The binder, a 70-residue helical miniprotein, covered a face of β-strands and adjoining loops on an Ig-like C2-type domain of the human macrophage colony-stimulating factor 1 receptor. All structures and outcomes here were computed, and none was measured in a lab.

Target: AYLNLSSEQNLIQEVTVGEGLNLKVMVEAYPGLQGFNWTYLGPFSDHQPEPKLANATTKDTYRHTFTLSLPRLKPSEAGRYSFLARNPGGWRALTFELTLR

Starting binder: SDEAVERFMRRHSRPFRRLARRVRRLLREFKREGVELDPLEVLKMAINAVGAEEGRTAEAARLIARVQRQ

Here is the predicted structure of the unmutated complex.
């Protein structure tokens, strides 16, 4: 079993209020995922993103891309976000930090 | 710290008792996997994951908010 998370984006990003952005995580997993979740870790608000599922390419069945969309960034949506995934190989997390410009 | 996580779970387990056992199990799994994140952030992730699995996302969000105010 294996589970790997990565992103082509910088994990620490400067972002601008009012602009849209997407956080994307590429997942390589065998066997497939048993669970996954985006979590807002704070510190600027109590919001949690709605669950989203995004699938990556169809090049093979073991690769997927998951996206969290923030279409018009609010100041309260800055801070840290984690994507958590699990399969029989274990748990992996990838954390983004969004700092206001 | 690990102590802050355990203190939080003890103080707040009563309102979220159904979730607490599952969250403690997940925290042990994270520790076993060597996750290198702040313990309170790991706690938030664990609460959120269990809440999603049980269809109790509103309850999970409220508990995460309490962690943030600790």
């Amino acid at each position: 079993a294996y589970l790997n998370l990565s992103s082509e984006q910088n994990l620490i990003q400067e972002v601008t209020v009012g602009e849209g952005l997407n956080l994307k995580v590429m997942v390589e997993a065998y066997p497939g995922l048993q669970g996954f979740n985006w979590t807002y870790l704070g510190p600027f608000s109590d919001h949690q993103p709605e669950p989203k599922l995004a699938n990556a390419t169809t090049k093979d069945t073991y690769r997927h891309t998951f996206t969290l969309s923030l279409p018009r960034l609010k100041p309260s949506e800055a801070g840290r976000y984690s994507f958590l995934a699990r399969n029989p190989g274990g748990w992996r997390a990838l954390t983004f930090e969004l700092t206001l410009r | 710290s690990d102590e802050a996580v355990e203190r939080f779970m003890r103080r707040h387990s009563r309102p979220f008792r159904r979730l607490a056992r599952r969250v403690r199990r997940l925290l042990r799994e994270f520790k076993r996997e060597g996750v290198e994140l702040d313990p309170l952030e790991v706690l938030k992730m664990a609460i959120n994951a269990v809440g999603a699995e049980e269809g109790r996302t509103a309850e999970a969000a409220r508990l995460i908010a309490r962690v943030q105010r600790q």

On the target's strands, L41, L84, W91 and A93 offered nonpolar surface, with polar N37, T39 and S82 and basic R80, R86 and R92 among them. Binder helices 1 and 2 lay across this face, while helix 3 met the loop from G42 to Q48. Each mutant was made from the incumbent, the best design so far, and compared with it.

## Mutant 1: E41Y, Q68I

Binder E41, in helix 2, packed against target L41 and formed a salt bridge with R80. Q68, in helix 3, hydrogen-bonded to the target backbone at G42 and S45. The variant showed a large loss of predicted affinity, with no reliable placement on the target. Tyrosine lacks the charge and isoleucine the amide, so either missing interaction could have mattered.

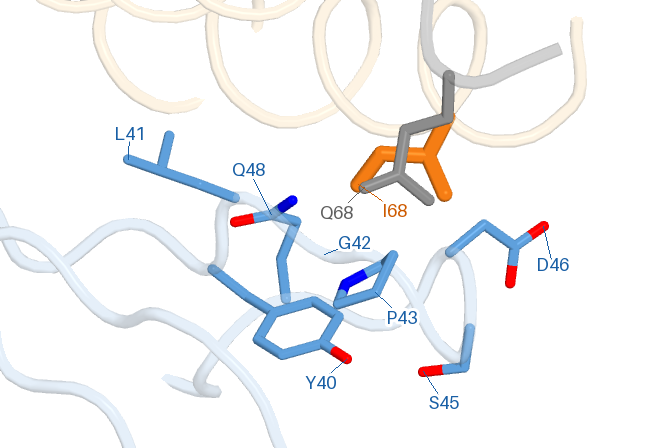
Q68I near target G42 and S45, with the old side chain gray, the new one orange and target residues blue. Here and below, any dashes link polar atoms that lie close in one sampled model; the text goes by what most predictions agree on, which may be fewer bonds.

## Mutant 2: L26I, N48I

Binder L26, in helix 1, had no consistent target contact. N48, in helix 2, rested on target T39 and hydrogen-bonded to it and to the W38 backbone. The pair was a severe loss for predicted binding, and the complex became uncertain. Isoleucine cannot replace those hydrogen bonds, making N48I the likelier cause.

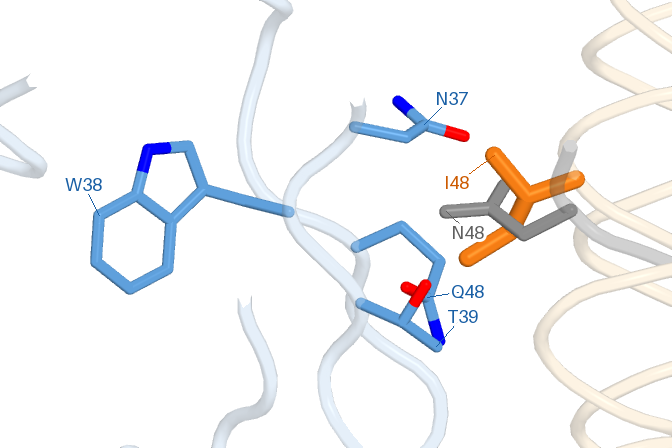
N48I beside target W38 and T39, overlaid on the earlier pose.

## Mutant 3: L26N, E41Y

Binder L26 made no regular contact, whereas E41 paired with target R80. With these changes, the complex was expected to be far less stable, and no clear binding mode emerged. E41Y had now appeared in separate failures, which cast suspicion on the lost salt bridge without isolating it.

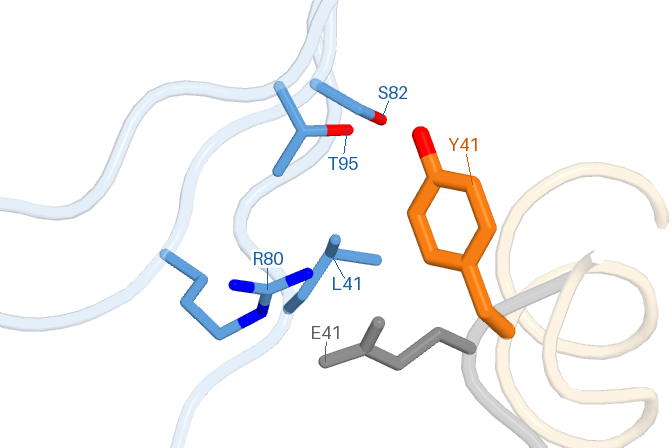
E41Y beside target L41 and R80, overlaid on the earlier pose.

## Mutant 4: L26V, N48S

Both changes shortened binder side chains: L26, without a steady partner, and N48, bonded to target W38 and T39. They badly compromised predicted affinity and left the binder's position unresolved. Serine can hydrogen-bond, but it may be too short to bridge the same groups as asparagine.

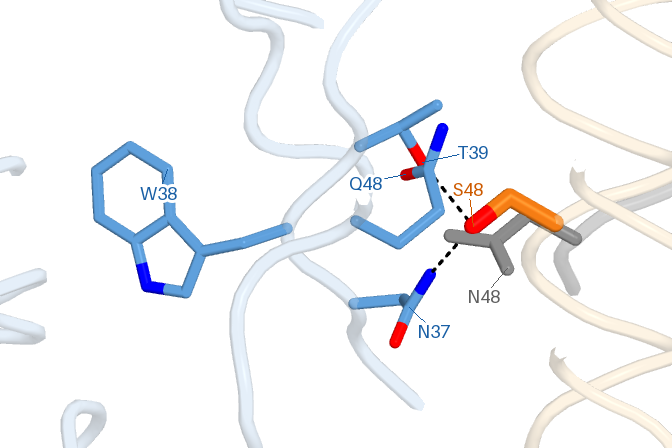
N48S near target N37, W38 and T39.

## Mutant 5: K44Y, I64V

Binder K44, in helix 2, lay against target L41 and hydrogen-bonded to its backbone. I64, in helix 3, only grazed target Y40 and Q48. The prediction marked this as probably a much worse binder, with no trustworthy pose. A rigid ring may have fitted against L41 less well than lysine's flexible chain.

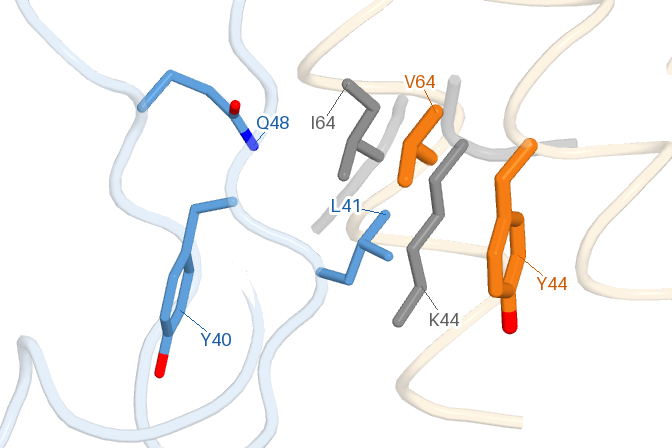
K44Y and I64V with target Y40, L41 and Q48.

## Mutant 6: L26V, K44Q

Binder L26 had no lasting contact, and K44 ran along target L41. Predicted binding fell far below the incumbent's, and the docking was uncertain. Glutamine offers less nonpolar surface to L41 than lysine does, though valine, a poorer helix former than leucine, could also have contributed.

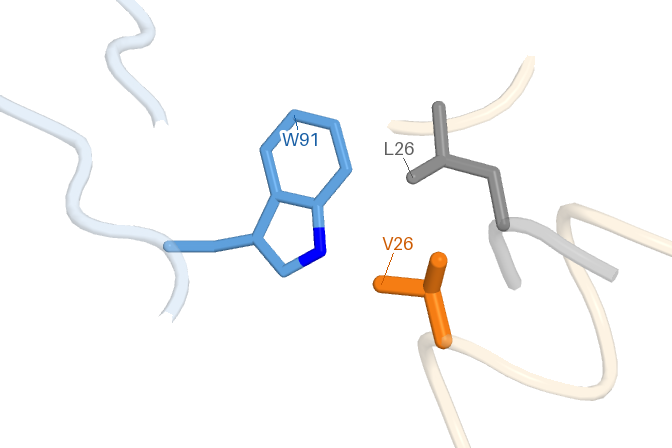
L26V near target W91, overlaid on the earlier pose.

## Mutant 7: E29K, E41R

These changes reversed the charges of binder E29, which brushed target W91 from helix 1, and E41, the partner of target R80. Predicted affinity dropped steeply, and no convincing complex formed. Added positive charge was probably unwelcome on an arginine-rich face, particularly opposite R80.

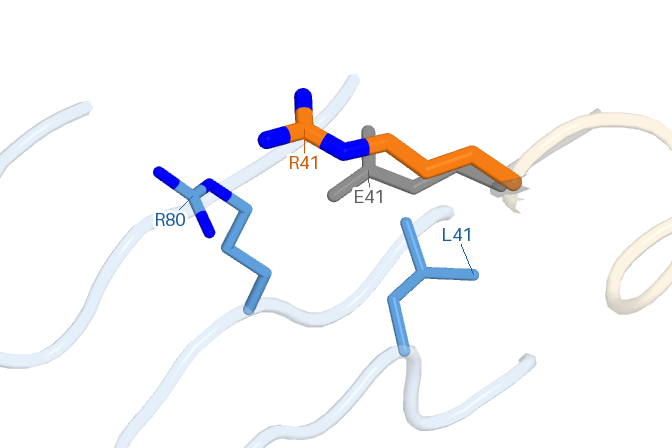
E41R with target L41 and R80.

## Mutant 8: L26K, E33K

Binder L26 had no stable partner, while E33, also in helix 1, packed on target W91 and formed a salt bridge with R92. The pair was a loss for predicted binding. K33 still touched W91 but lost the bridge, and K26 came close to target R86. Both changes plausibly worsened the charge match.

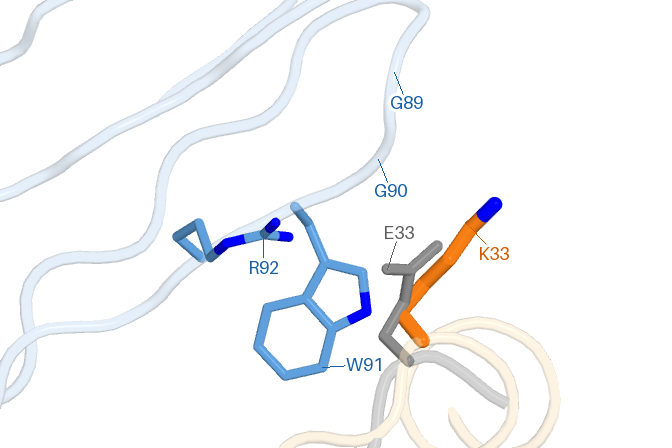
E33K with target W91 and R92.

## Mutant 9: E41V, A61N

Binder E41 contacted target L41 and R80, and A61, in helix 3, skimmed target Q48. The modelled complex was much less stable with these changes and had no dependable geometry. Tyrosine, arginine and valine at binder position 41 had all accompanied large losses, suggesting a need for the acid.

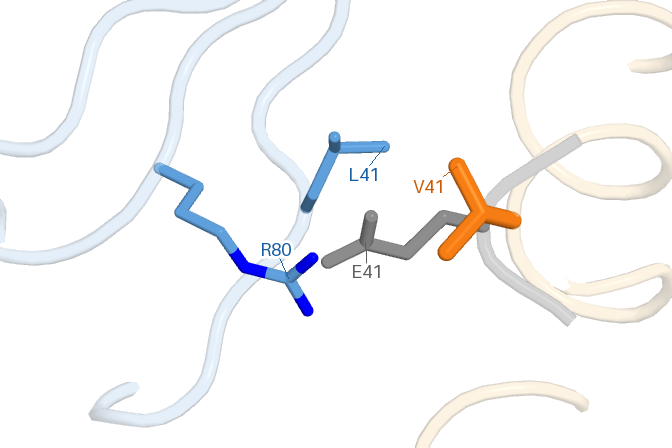
E41V with target L41 and R80.

## Mutant 10: N48I, Q68K

Both binder amides bonded to target backbone, N48 at W38 and Q68 at G42 and S45. Replacing them greatly weakened predicted affinity, leaving no credible pose. Isoleucine cannot hydrogen-bond through its side chain and lysine can only donate, so both anchors may have been disrupted.

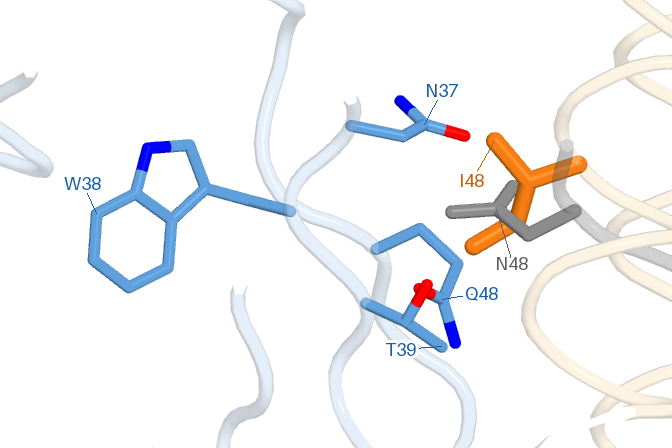
N48I near target W38 and T39, overlaid on the earlier pose.

## Mutant 11: K44N, A65V

Binder K44 leaned on target L41, and A65, in helix 3, sat against target D46. This was predicted to be a far poorer binder, and its placement was doubtful. Asparagine was probably too short and polar to cover L41, while branched valine may have crowded D46.

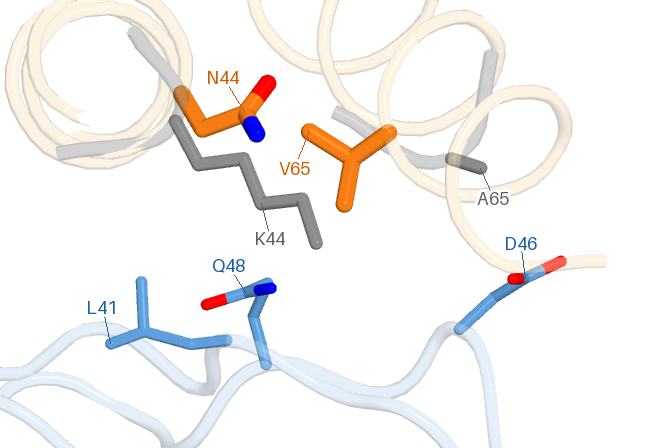
K44N and A65V with target L41 and D46, overlaid on the earlier pose.

## Mutant 12: L37T, I64Y

Binder L37, in the loop after helix 1, made no consistent contact, and I64 lightly touched target Y40 and Q48. Computed binding was sharply down against the incumbent, without a settled pose. Such slight contacts did not explain the result, though tyrosine may have been too bulky.

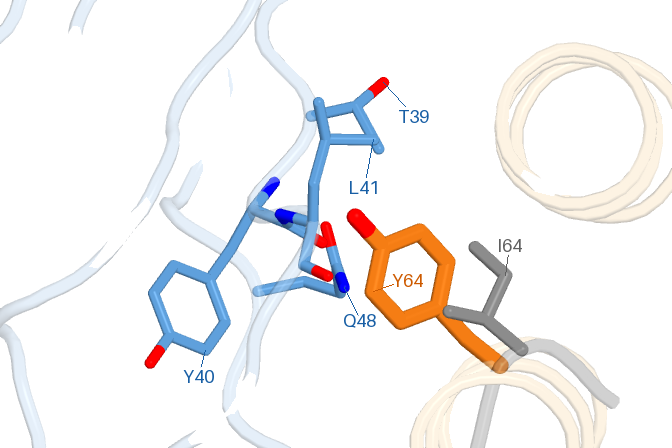
I64Y near target Y40 and Q48, overlaid on the earlier pose.

## Mutant 13: F30M, M45L

Binder F30, in helix 1, packed against target L84 and W91, and M45, in helix 2, against S82 and A93. The variant gained predicted affinity and became the incumbent. M30 kept the same partners, L45 shifted to target T39 and L84, and binder N48 gained a backbone hydrogen bond with target N37. Flexible methionine and compact leucine may have fitted together better around L84, but neither could be credited alone.

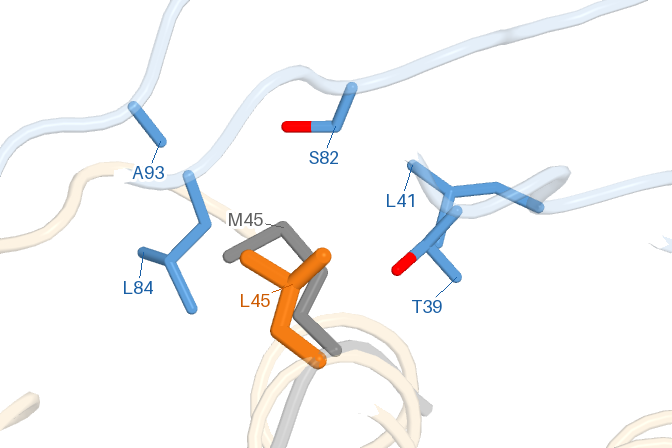
M45L among target T39, S82, L84 and A93.

## Mutant 14: E33R, E53R

In the new incumbent, binder E33 rested on target G90, and E53, in helix 2, formed a salt bridge with target R86. The reversals were a heavy loss for predicted binding, and no firm pose remained. Repulsion from the target's arginines was the likely reason.

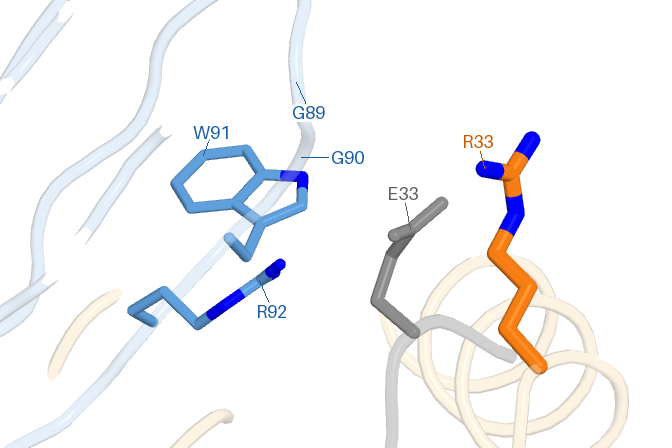
E33R near target G90, W91 and R92, overlaid on the earlier pose.

## Mutant 15: E33D, A52I

Binder E33 lay on target G90, and A52, in helix 2, just reached target N37. With both changes, the complex was predicted to be more stable, and they were carried forward.

D33 packed on target G90 and W91 and hydrogen-bonded to the W91 backbone, while I52 packed on N37. Binder E29 gained a hydrogen bond to W91, and L37 reached target T95. Binder N48 traded its backbone bond with N37 for a side-chain one and stopped packing on T39. The shorter acid may have suited the nearby backbone, while isoleucine filled space that alanine had left open.

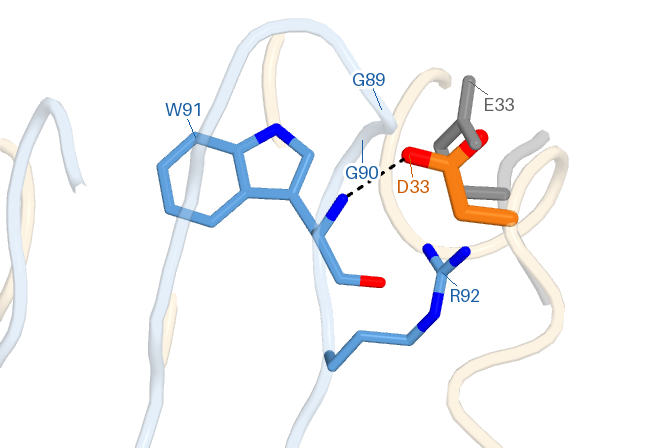
E33D with target G90, W91 and R92.

## Mutant 16: V35L, K44M

Binder V35, in the loop after helix 1, touched target W91. K44 still packed on target L41 and bonded to its backbone. The changes boosted predicted affinity, giving a new incumbent.

L35 extended across target W91, R92 and A93, and M44 kept the L41 packing without the hydrogen bond. Binder I64 settled on target Q48, and Q68 packed on L41 and exchanged its backbone bond at S45 for one at Y40. Binder A49 lost contact with W91. Leucine's reach may have helped, and the earlier tyrosine, glutamine and asparagine results suggested that position 44 needed a long, flexible, largely nonpolar chain more than a hydrogen bond.

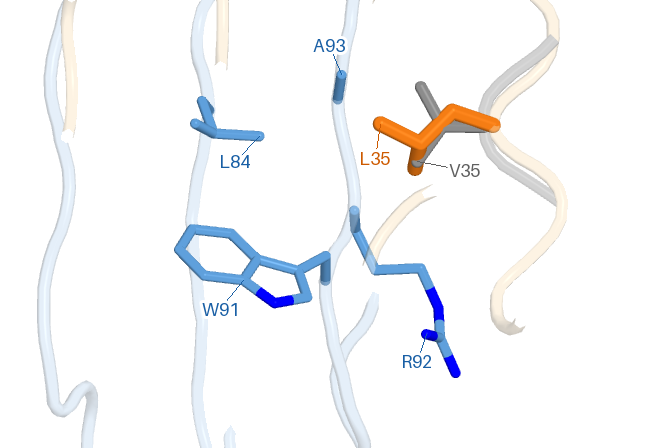
V35L with target W91, R92 and A93.

## Mutant 17: L26H, L37E

By now, binder L26 packed on target W91, and L37 on T95. The prediction pointed to a probably neutral change, so the incumbent stayed. H26 and E37 kept those contacts, and E37 added a hydrogen bond to T95. Binder A49 regained W91, but L35 lost target R92 and I64 lost Q48. The gains and losses may have cancelled.

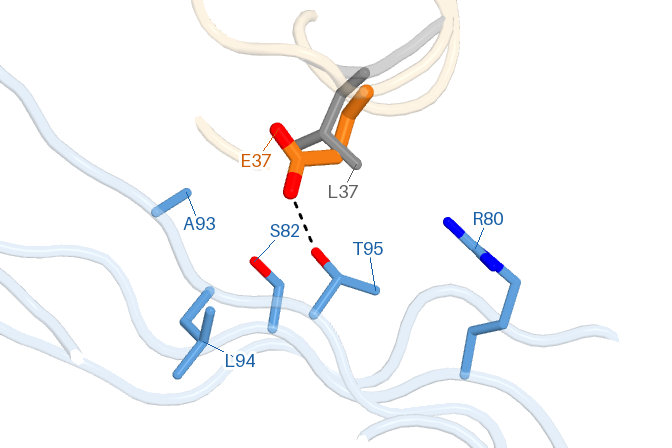
L37E with target R80 and T95.

## Mutant 18: M44L, A65R

Binder M44 covered target L41, and A65 sat against D46. Predicted binding was down against the incumbent. L44 still met L41, and R65 packed on target D46 and H47 without forming a salt bridge. Binder I52 lost target P51, I64 lost Q48, and Q68 lost its bond to the Y40 backbone. Bulky arginine or branched leucine may have nudged helix 3 away from the target loop.

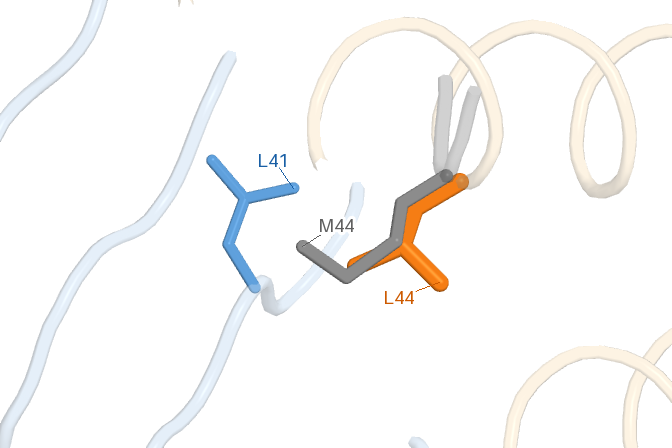
M44L with target L41.

## Mutant 19: M30V, L45F

Binder M30 packed on target L84 and W91, and L45 on T39 and L84. The variant suffered a large loss of predicted affinity. V30 reached only W91, and F45 left T39 to contact N37, L84 and W91. Binder E29 lost its hydrogen bond to W91, and L37 lost T95. Valine was probably too short, and the ring may have displaced helix 1 and the following loop.

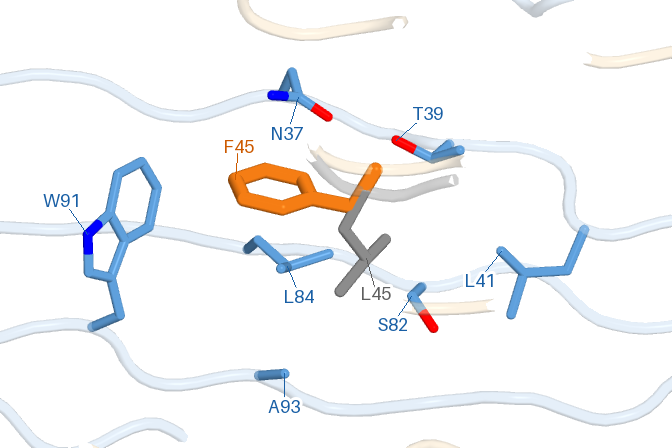
L45F among target N37, T39, L84 and W91.

## What the target wants

The best design was mutant 16, carrying F30M, E33D, V35L, K44M, M45L and A52I. It was predicted to bind far better than the start, with a confidently modelled interface.

Final binder: SDEAVERFMRRHSRPFRRLARRVRRLLREMKRDGLELDPLEVLMLAINAVGIEEGRTAEAARLIARVQRQ

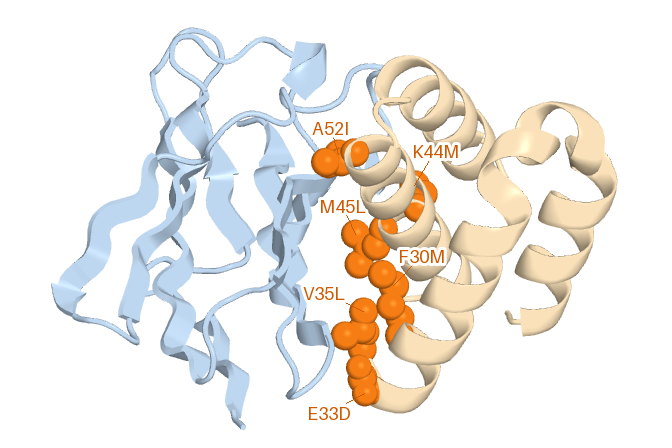
The final complex, with the target pale blue, the binder pale orange and side chains that differ from the start as orange spheres.

The predictions favored well-fitted nonpolar side chains over the target's strands: binder M30 and L45 around L84, L35 along W91 to A93, I52 on N37 and P51, and long, unbranched M44 on L41. Binder positions 26 and 37 tolerated histidine and glutamate in the late design.

They also favored keeping polar anchors. Binder N48 bonded to target N37, W38 and T39, Q68 to the Y40 backbone, and D33 to the W91 backbone. Charges were complementary, with binder E41 opposite target R80, E29 opposite R86, and R69 opposite D46.

The predictions argued against basic residues facing the target's arginines, replacing binder E41, N48 or Q68, polar or aromatic substitutions at 44, valine at 30 with a ring at 45, and extra bulk at 64 or 65. Because every mutant carried paired changes, these preferences for individual positions remain inferences.